# Fitting a minibinder to an NTP transferase domain-containing protein

How can a binder cover nonpolar side chains when charged groups, which are costly to strip of water, lie right beside them? This site on the NTP transferase domain-containing protein from Verrucomicrobiae bacterium poses that problem, mixing leucines and prolines with glutamates and arginines across helices and loops.

Target sequence: MSQITKAVILAAGRGTRMRELTEELPKPMIPVRGRPILEHIVTGLAANGVSRFLIIVGYRKDVVIDYFGDGSRFGVAVDYVEQVKQDGTGRVVELGREFTGADPFVLSYGDILVTPQSYAPLVDFTGVDAKIAVKRDEDVRKGGAVFLDAENWVTDIIEKGGPDAPTSPYYNAGIYSFSPEIYDFTARIELSPRGEYELTDAICDLVRSGRRMRAVELGDDWADVRDPEVLAELNQEA

Starting minibinder, 77 residues: MKKYKVILFDLKSEEITEQEILIPDDGNVKIEYEGDSVEFNLFDPDDPNLAQPGPGFYVKYAPIAGKMMMIILKQID

Co-folded model of the target and the binder:
């Protein structure tokens, strides 16, 4: 059984949708139910056997580093790399190359919430070249549309397609499982029309090369903390 | 007494109000807004809507005046 024990978390961005809020607190450190979003990610993955974390930091890195330290109070080991230039998810993933070494890893955005149980299929790397978490019935035009064949293997990903782009019932949920092979693809991507190096372009190249990426469908426990009203809903009294 | 910068962020309207308040060393806080108030203690370990992202740095979710607020408190002295 191939179990993932390393994770890379993308926590470098400010979060432009809630700009005024993030002047005081970077988005991954916004609390939900008494704990930062990023803590939910670290502890959720740790509950599934992840013992080593790389947190890619940037905007207000002092808040992140001061909070997590070396990870020991969470029973894990935490390392940091600073993203100095914010030129896209494809470039930020490259910063994980040395940390991952020869090992498979989970990659997560720093503002995605799931229950710990939802990580279980993502840390199982048996019989796949990659995995992607997907969420059904989300508006794929706000993010990424994931296309699957009849056996639930990924055939394509379309990030922020125009009004005439093909659609899919599956939204890119922002959590992935990779081997270090992904770095062969992220090294080769070109600037997108919006001027960024897109991780989804590297994934498309990986899939087109004949590698097999498996979709993992998430339930109703998934939240993308993108709007302040999501925070109101998440922090309502039980 | 310690001095705190307080930011009240209305999660629906996204409107921001700033205050400066003095908080006693026992951590008891009263925030007043639009004729209403909320009271809590900065050091309450059982408050599910209170977090401390760092030293002298707290975040509280609470309704005030019928609005769901994110309250950020940062010590400035």
């Amino acid at each position: 059984m191939s179990q993932i024990t390393k994770a890379v978390i993308l926590a470098a961005g400010r979060g432009t949708r809630m700009r005024e809020l993030t002047e005081e607190l970077p988005k991954p450190m916004i609390p939900v139910r008494g704990r930062p979003i990023l803590e939910h990610i670290v502890t959720g993955l740790a509950a599934n056997g992840v013992s080593r974390f790389l947190i890619i930091v940037g905007y207000r890195k002092d808040v992140v580093i001061d909070y997590f330290g070396d990870g020991s109070r969470f029973g894990v080991a935490v390392d940091y790399v600073e993203q100095v230039k914010q030129d896209g998810t494809g470039r930020v993933v490259e910063l994980g190359r040395e940390f991952t070494g020869a090992d498979p890893f989970v990659l997560s955005y720093g503002d995605i919430l799931v229950t710990p149980q939802s990580y279980a299929p993502l840390v199982d790397f048996t019989g796949v070249d990659a995995k992607i978490a997907v969420k059904r019935d989300e508006d794929v035009r706000k993010g990424g549309a994931v296309f699957l064949d009849a056996e639930n293997w990924v055939t394509d990903i379309i990030e922020k397609g125009g009004p005439d782009a093909p659609t899919s019932p599956y939204y890119n949920a922002g959590i992935y499982s990779f081997s270090p092979e992904i770095y062969d693809f992220t090294a080769r991507i070109e600037l997108s029309p919006r001027g960024e190096y897109e991780l989804t372009d590297a994934i498309c190249d990986l899939v087109r090369s004949g590698r097999r990426m498996r979709a993992v469908e998430l339930g109703d426990d998934w939240a993308d903390v993108r709007d302040p009203e999501v925070l109101a809903e998440l922090n309502q009294e039980a | 007494m310690k001095k705190y910068k307080v930011i009240l962020f209305d999660l629906k309207s996204e409107e921001i109000t700033e205050q400066e308040i003095l908080i006693p060393d026992d951590g008891n806080v009263k925030i007043e807004y639009e004729g209403d108030s909320v009271e809590f203690n900065l050091f309450d370990p059982d408050d599910p809507n209170l977090a401390q992202p760092g030293p002298g740095f707290y975040v509280k979710y609470a309704p005030i005046a019928g609005k769901m607020m994110m309250i950020i408190l940062k010590q400035i002295d």

All structures and binding effects here are computed predictions, not laboratory measurements. Each trial makes a mutation in the binder, starting from the best design so far.

## Trial 1: F9A

Could F9A weaken the interaction with the target? Unlikely; predicted binding stays similar, and F9 is retained. On the binder's first strand, F9 rests against target L21 and P228, whereas alanine reaches only L21. Binder E14 gains contact with target M18, and binder I7 loses target E24. The large ring appears dispensable.

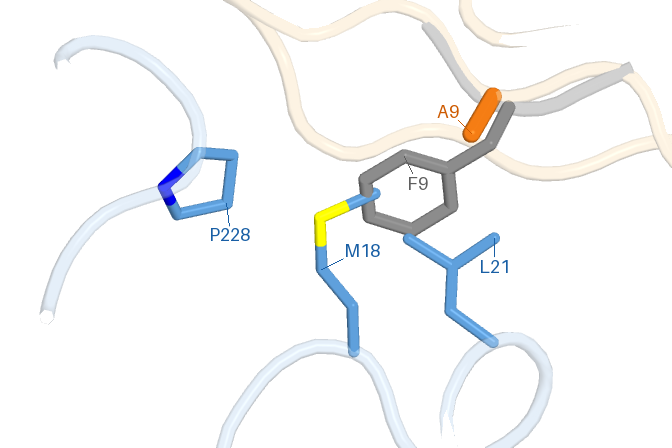
F9A beside target M18, L21 and P228, with the old side chain gray, the new one orange and target residues blue. Dashes in these pictures mark polar contacts in a single prediction; the description keeps to bonds found in a majority of the models.

## Trial 2: N49L

Would dropping N49L mean missing a better binder? Yes; it is predicted to bind better and is carried forward. In this binder loop, asparagine only grazes target N235 and E237, while leucine settles against both. Even polar residues offer carbon surface, so closer packing may explain the gain.

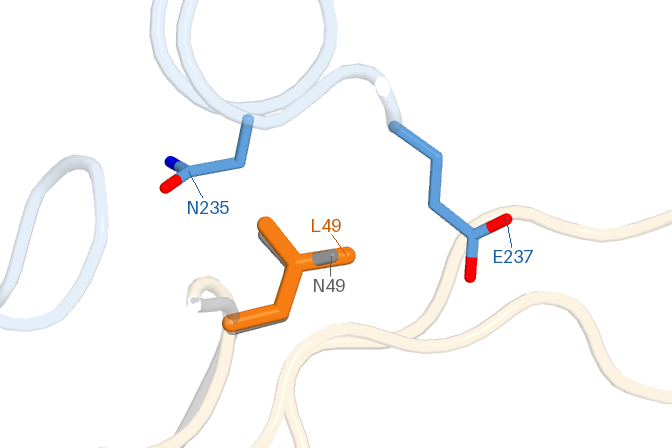
N49L with target N235 and E237.

## Trial 3: K12L

How does K12L compare with the best design so far? It probably matches it in predicted binding, so K12 stays. The loop lysine skims target E229, and leucine makes fuller contact. Added packing alone evidently does not guarantee an improvement.

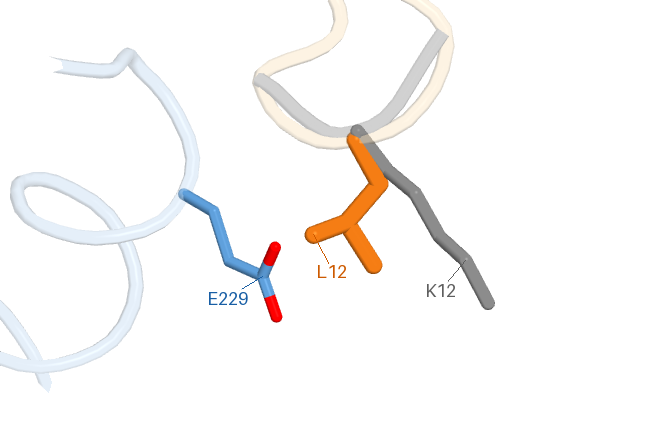
K12L next to target E229.

## Trial 4: I7K

How does binding shift, if at all, with I7K? It shifts upward in the prediction, and the mutation is kept. Isoleucine on the first strand lies against target E24. Lysine preserves that contact and adds salt bridges to target E23 and E24, although binder K5 loses its own bridge to E24. A hydrocarbon stem with a positive tip seems well suited to this acidic helix.

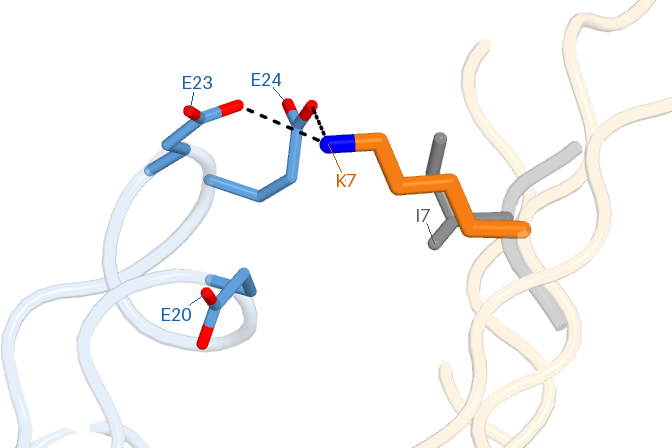
I7K with target E20, E23 and E24.

## Trial 5: M70R

Is it fair to claim that M70R beats the best design so far? No; predicted binding is far worse, and M70 stays. Methionine on the seventh strand nestles against target L21. With arginine, the binder cannot be placed reliably, so its new contacts are unknown. A plausible cause is the cost of burying a charge against nonpolar surface.

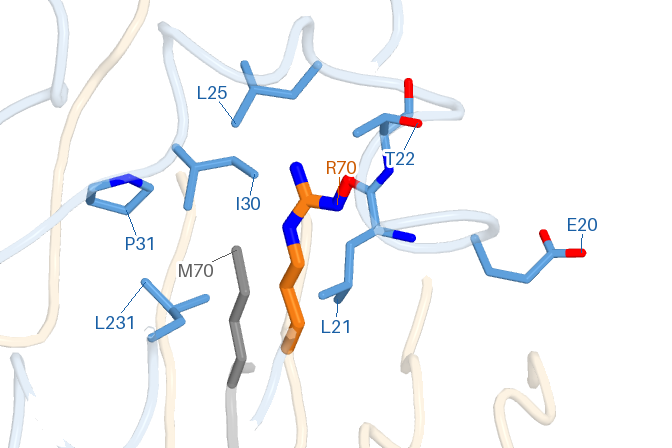
M70R among target residues including L21, L25, I30, P31 and L231.

## Trial 6: K7R

If we introduce K7R, should the binder improve? No, expect no meaningful change; K7 remains. Arginine keeps the salt bridges to target E23 and E24 but gives up lysine's packing against E24. The shared positive charge may be what matters.

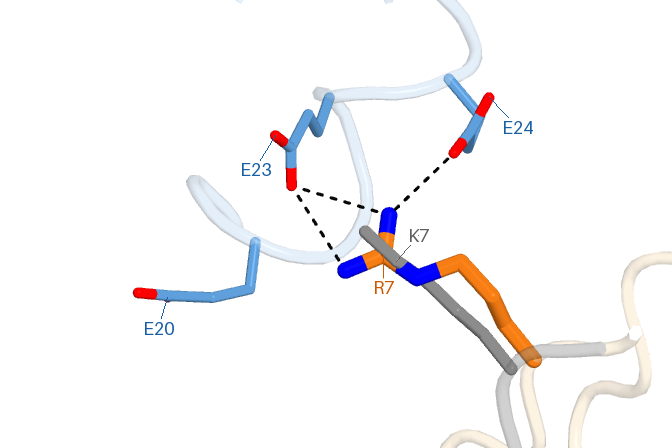
K7R near target E20, E23 and E24.

## Trial 7: P53L

Could P53L weaken the interaction? Unlikely; it is predicted to strengthen it and joins the design. On the fifth strand, proline contacts target L25, whereas leucine meets target P36. Binder K5 regains its salt bridge to target E24, and binder F57 leaves target L25. Leucine may fit this nonpolar loop surface better, or removing proline may relax the strand; the trial cannot separate these effects.

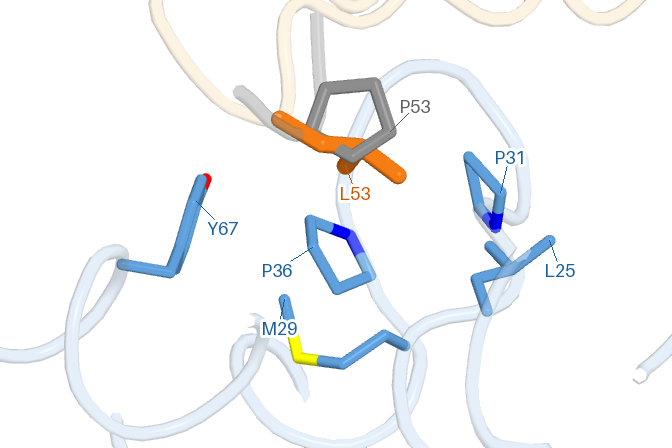
P53L with target L25, M29, P31, P36 and Y67.

## Trial 8: K5Y

Would setting K5Y aside cost us a better binder? No; modelled binding is about the same, so K5 stays. Tyrosine trades the first-strand lysine's salt bridge to target E24 for a glancing contact. That bridge may be expendable because binder K7 and K74 can also pair with E24.

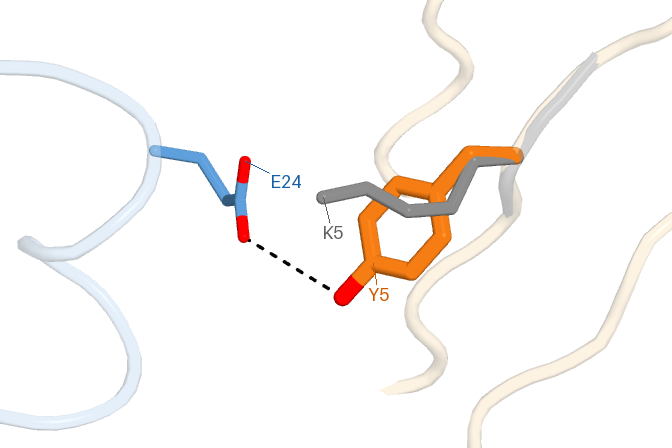
K5Y beside target E24.

## Trial 9: E14V

How does E14V fare against the best design so far? It is predicted to roughly match it and is not adopted. On the second strand, E14 forms a salt bridge with target R17 and leans on target P228. Valine keeps only the P228 contact, suggesting that the bridge adds little overall.

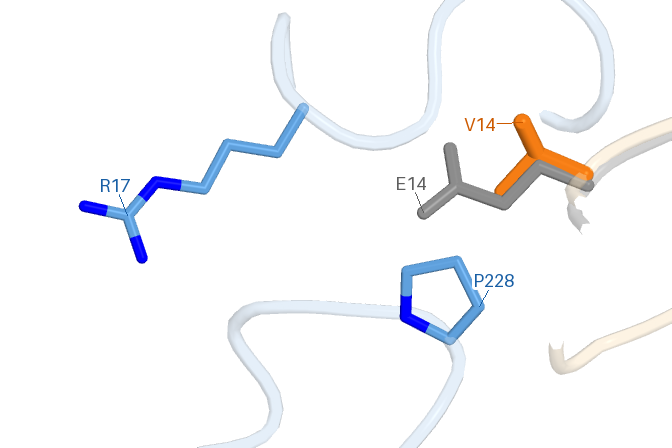
E14V with target R17 and P228.

## Trial 10: I16K

Which way, if any, does I16K move binding? Computed binding hardly moves, and I16 remains. This second-strand position exchanges packing against target E20 for salt bridges to E20 and E23, while binder F57 and K74 gain packing against target E24. However, binder K5 and E14 lose their bridges, and binder E18 comes close to the similarly charged target E23. The gains and losses may cancel.

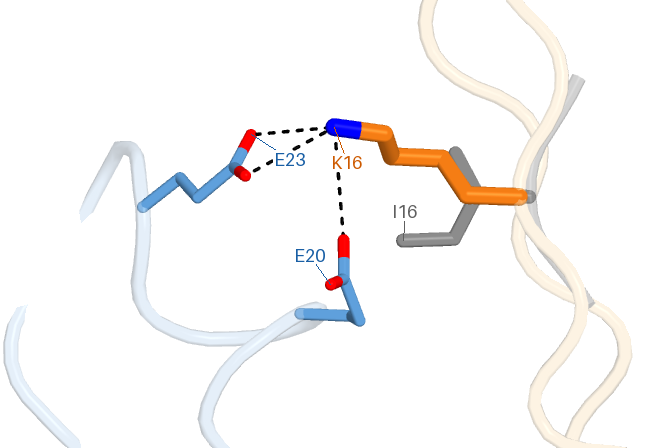
I16K near target E20 and E23.

## Trial 11: Q52M

Would you agree that Q52M makes a better binder? The prediction disagrees: the two are about equal, so Q52 stays. Glutamine and methionine alike only brush target Y67 from the fifth strand, probably leaving the more hydrophobic side chain little to bury.

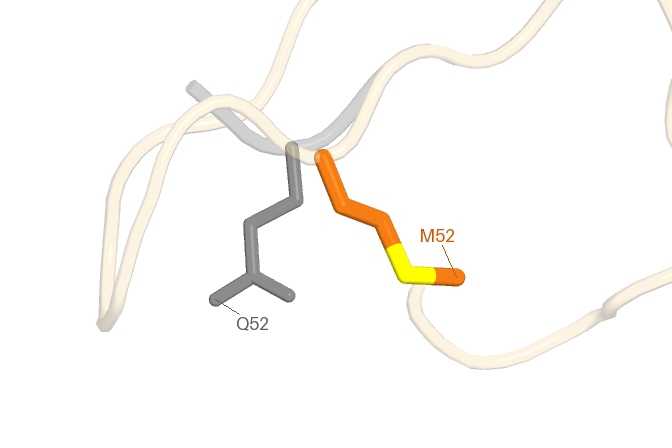
Q52M, with no target residue near enough to be drawn.

## Trial 12: F9I

Should we expect an improvement from F9I? No, expect much the same binding; F9 is kept. Isoleucine holds on to target L21 but loses P228. Packing against target E24 passes from binder K7 to K74, and binder E14 loses its bridge to target R17. As with alanine, a smaller nonpolar side chain appears sufficient.

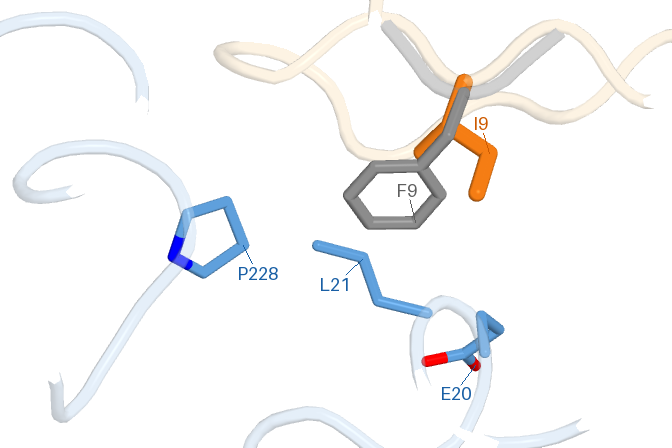
F9I with target E20, L21 and P228.

## Trial 13: K7R

Could K7R weaken binding now that the binder carries L53? Unlikely; it is again predicted to stay similar, and K7 remains. Arginine gives up lysine's contacts with target E24, packs and pairs with target E23, and hydrogen-bonds to the backbone of target E20. The acidic helix seems to accept a positive group in several arrangements.

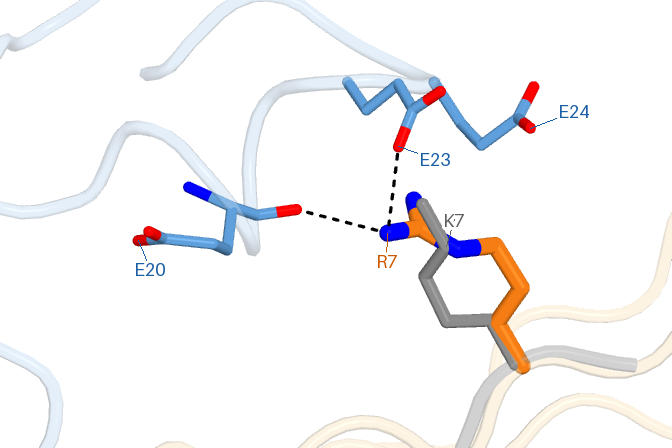
K7R alongside target E20, E23 and E24.

## Trial 14: K3R

Would leaving out K3R mean overlooking a better binder? No; predicted binding is about the same, so K3 stays. Neither side chain makes lasting contact with the target from this first-strand position, which probably explains the indifference.

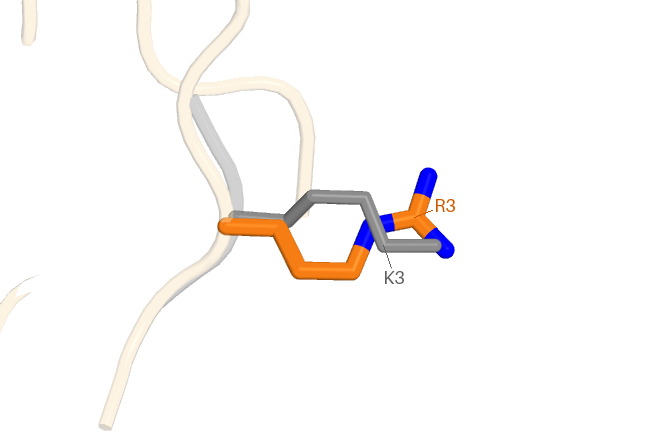
K3R, with no target residue close enough to show.

## Trial 15: M68N

How does M68N measure up to the best design so far? Its computed binding is comparable, and M68 is retained. Methionine on the seventh strand lies against target A232 and Q236, while the shorter, polar asparagine only just reaches A232. Binder L53 gains contact with target P31, which may offset the loss.

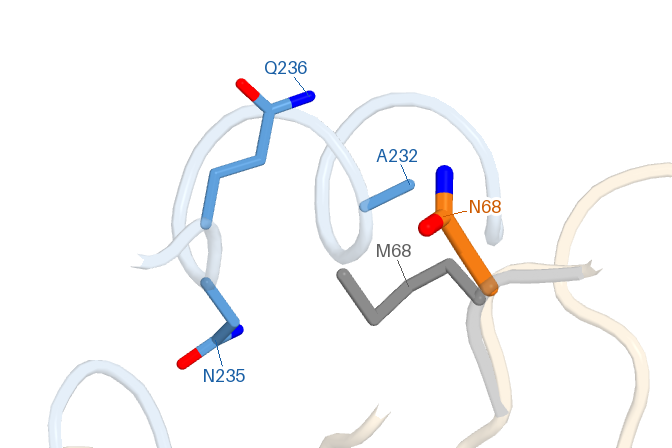
M68N with target A232, N235 and Q236.

## The resulting design

The overall best design carries I7K/N49L/P53L. It is predicted to bind far better than the starting design, and its interface is modelled with confidence.

Final sequence: MKKYKVKLFDLKSEEITEQEILIPDDGNVKIEYEGDSVEFNLFDPDDPLLAQLGPGFYVKYAPIAGKMMMIILKQID

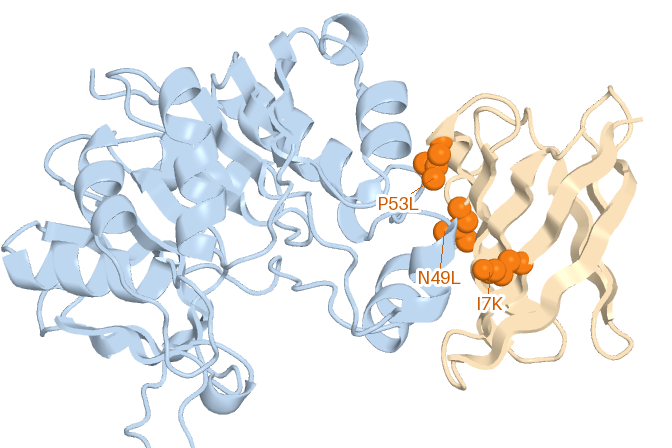
The whole final complex, with the target pale blue, the binder pale orange and the I7K/N49L/P53L side chains as orange spheres.

## What this target wants from a binder

The predictions favor a positive side chain, lysine or arginine, at binder position 7, facing target E23 and E24. They also favor leucine at position 49 against target N235 and at position 53 against target P36. At position 70, they strongly prefer methionine, which contacts target L21 and I30, to arginine.

Other binder residues support the modelled interface but are untested. Nonpolar L11 meets target P228, L231 and A232, while A51 and V59 cover target P31. Binder P48 and Y61 hydrogen-bond to the target backbone at G34 and P31, respectively, and binder K74 pairs with target E24.

Binder positions 3, 5, 9, 12, 14, 16, 52 and 68 tolerate the substitutions tried without improving, so an extra contact or salt bridge should not be assumed to help. Above all, the predictions favor placing positive charge at position 7 by the acidic helix and avoiding it at position 70 on the nonpolar patch.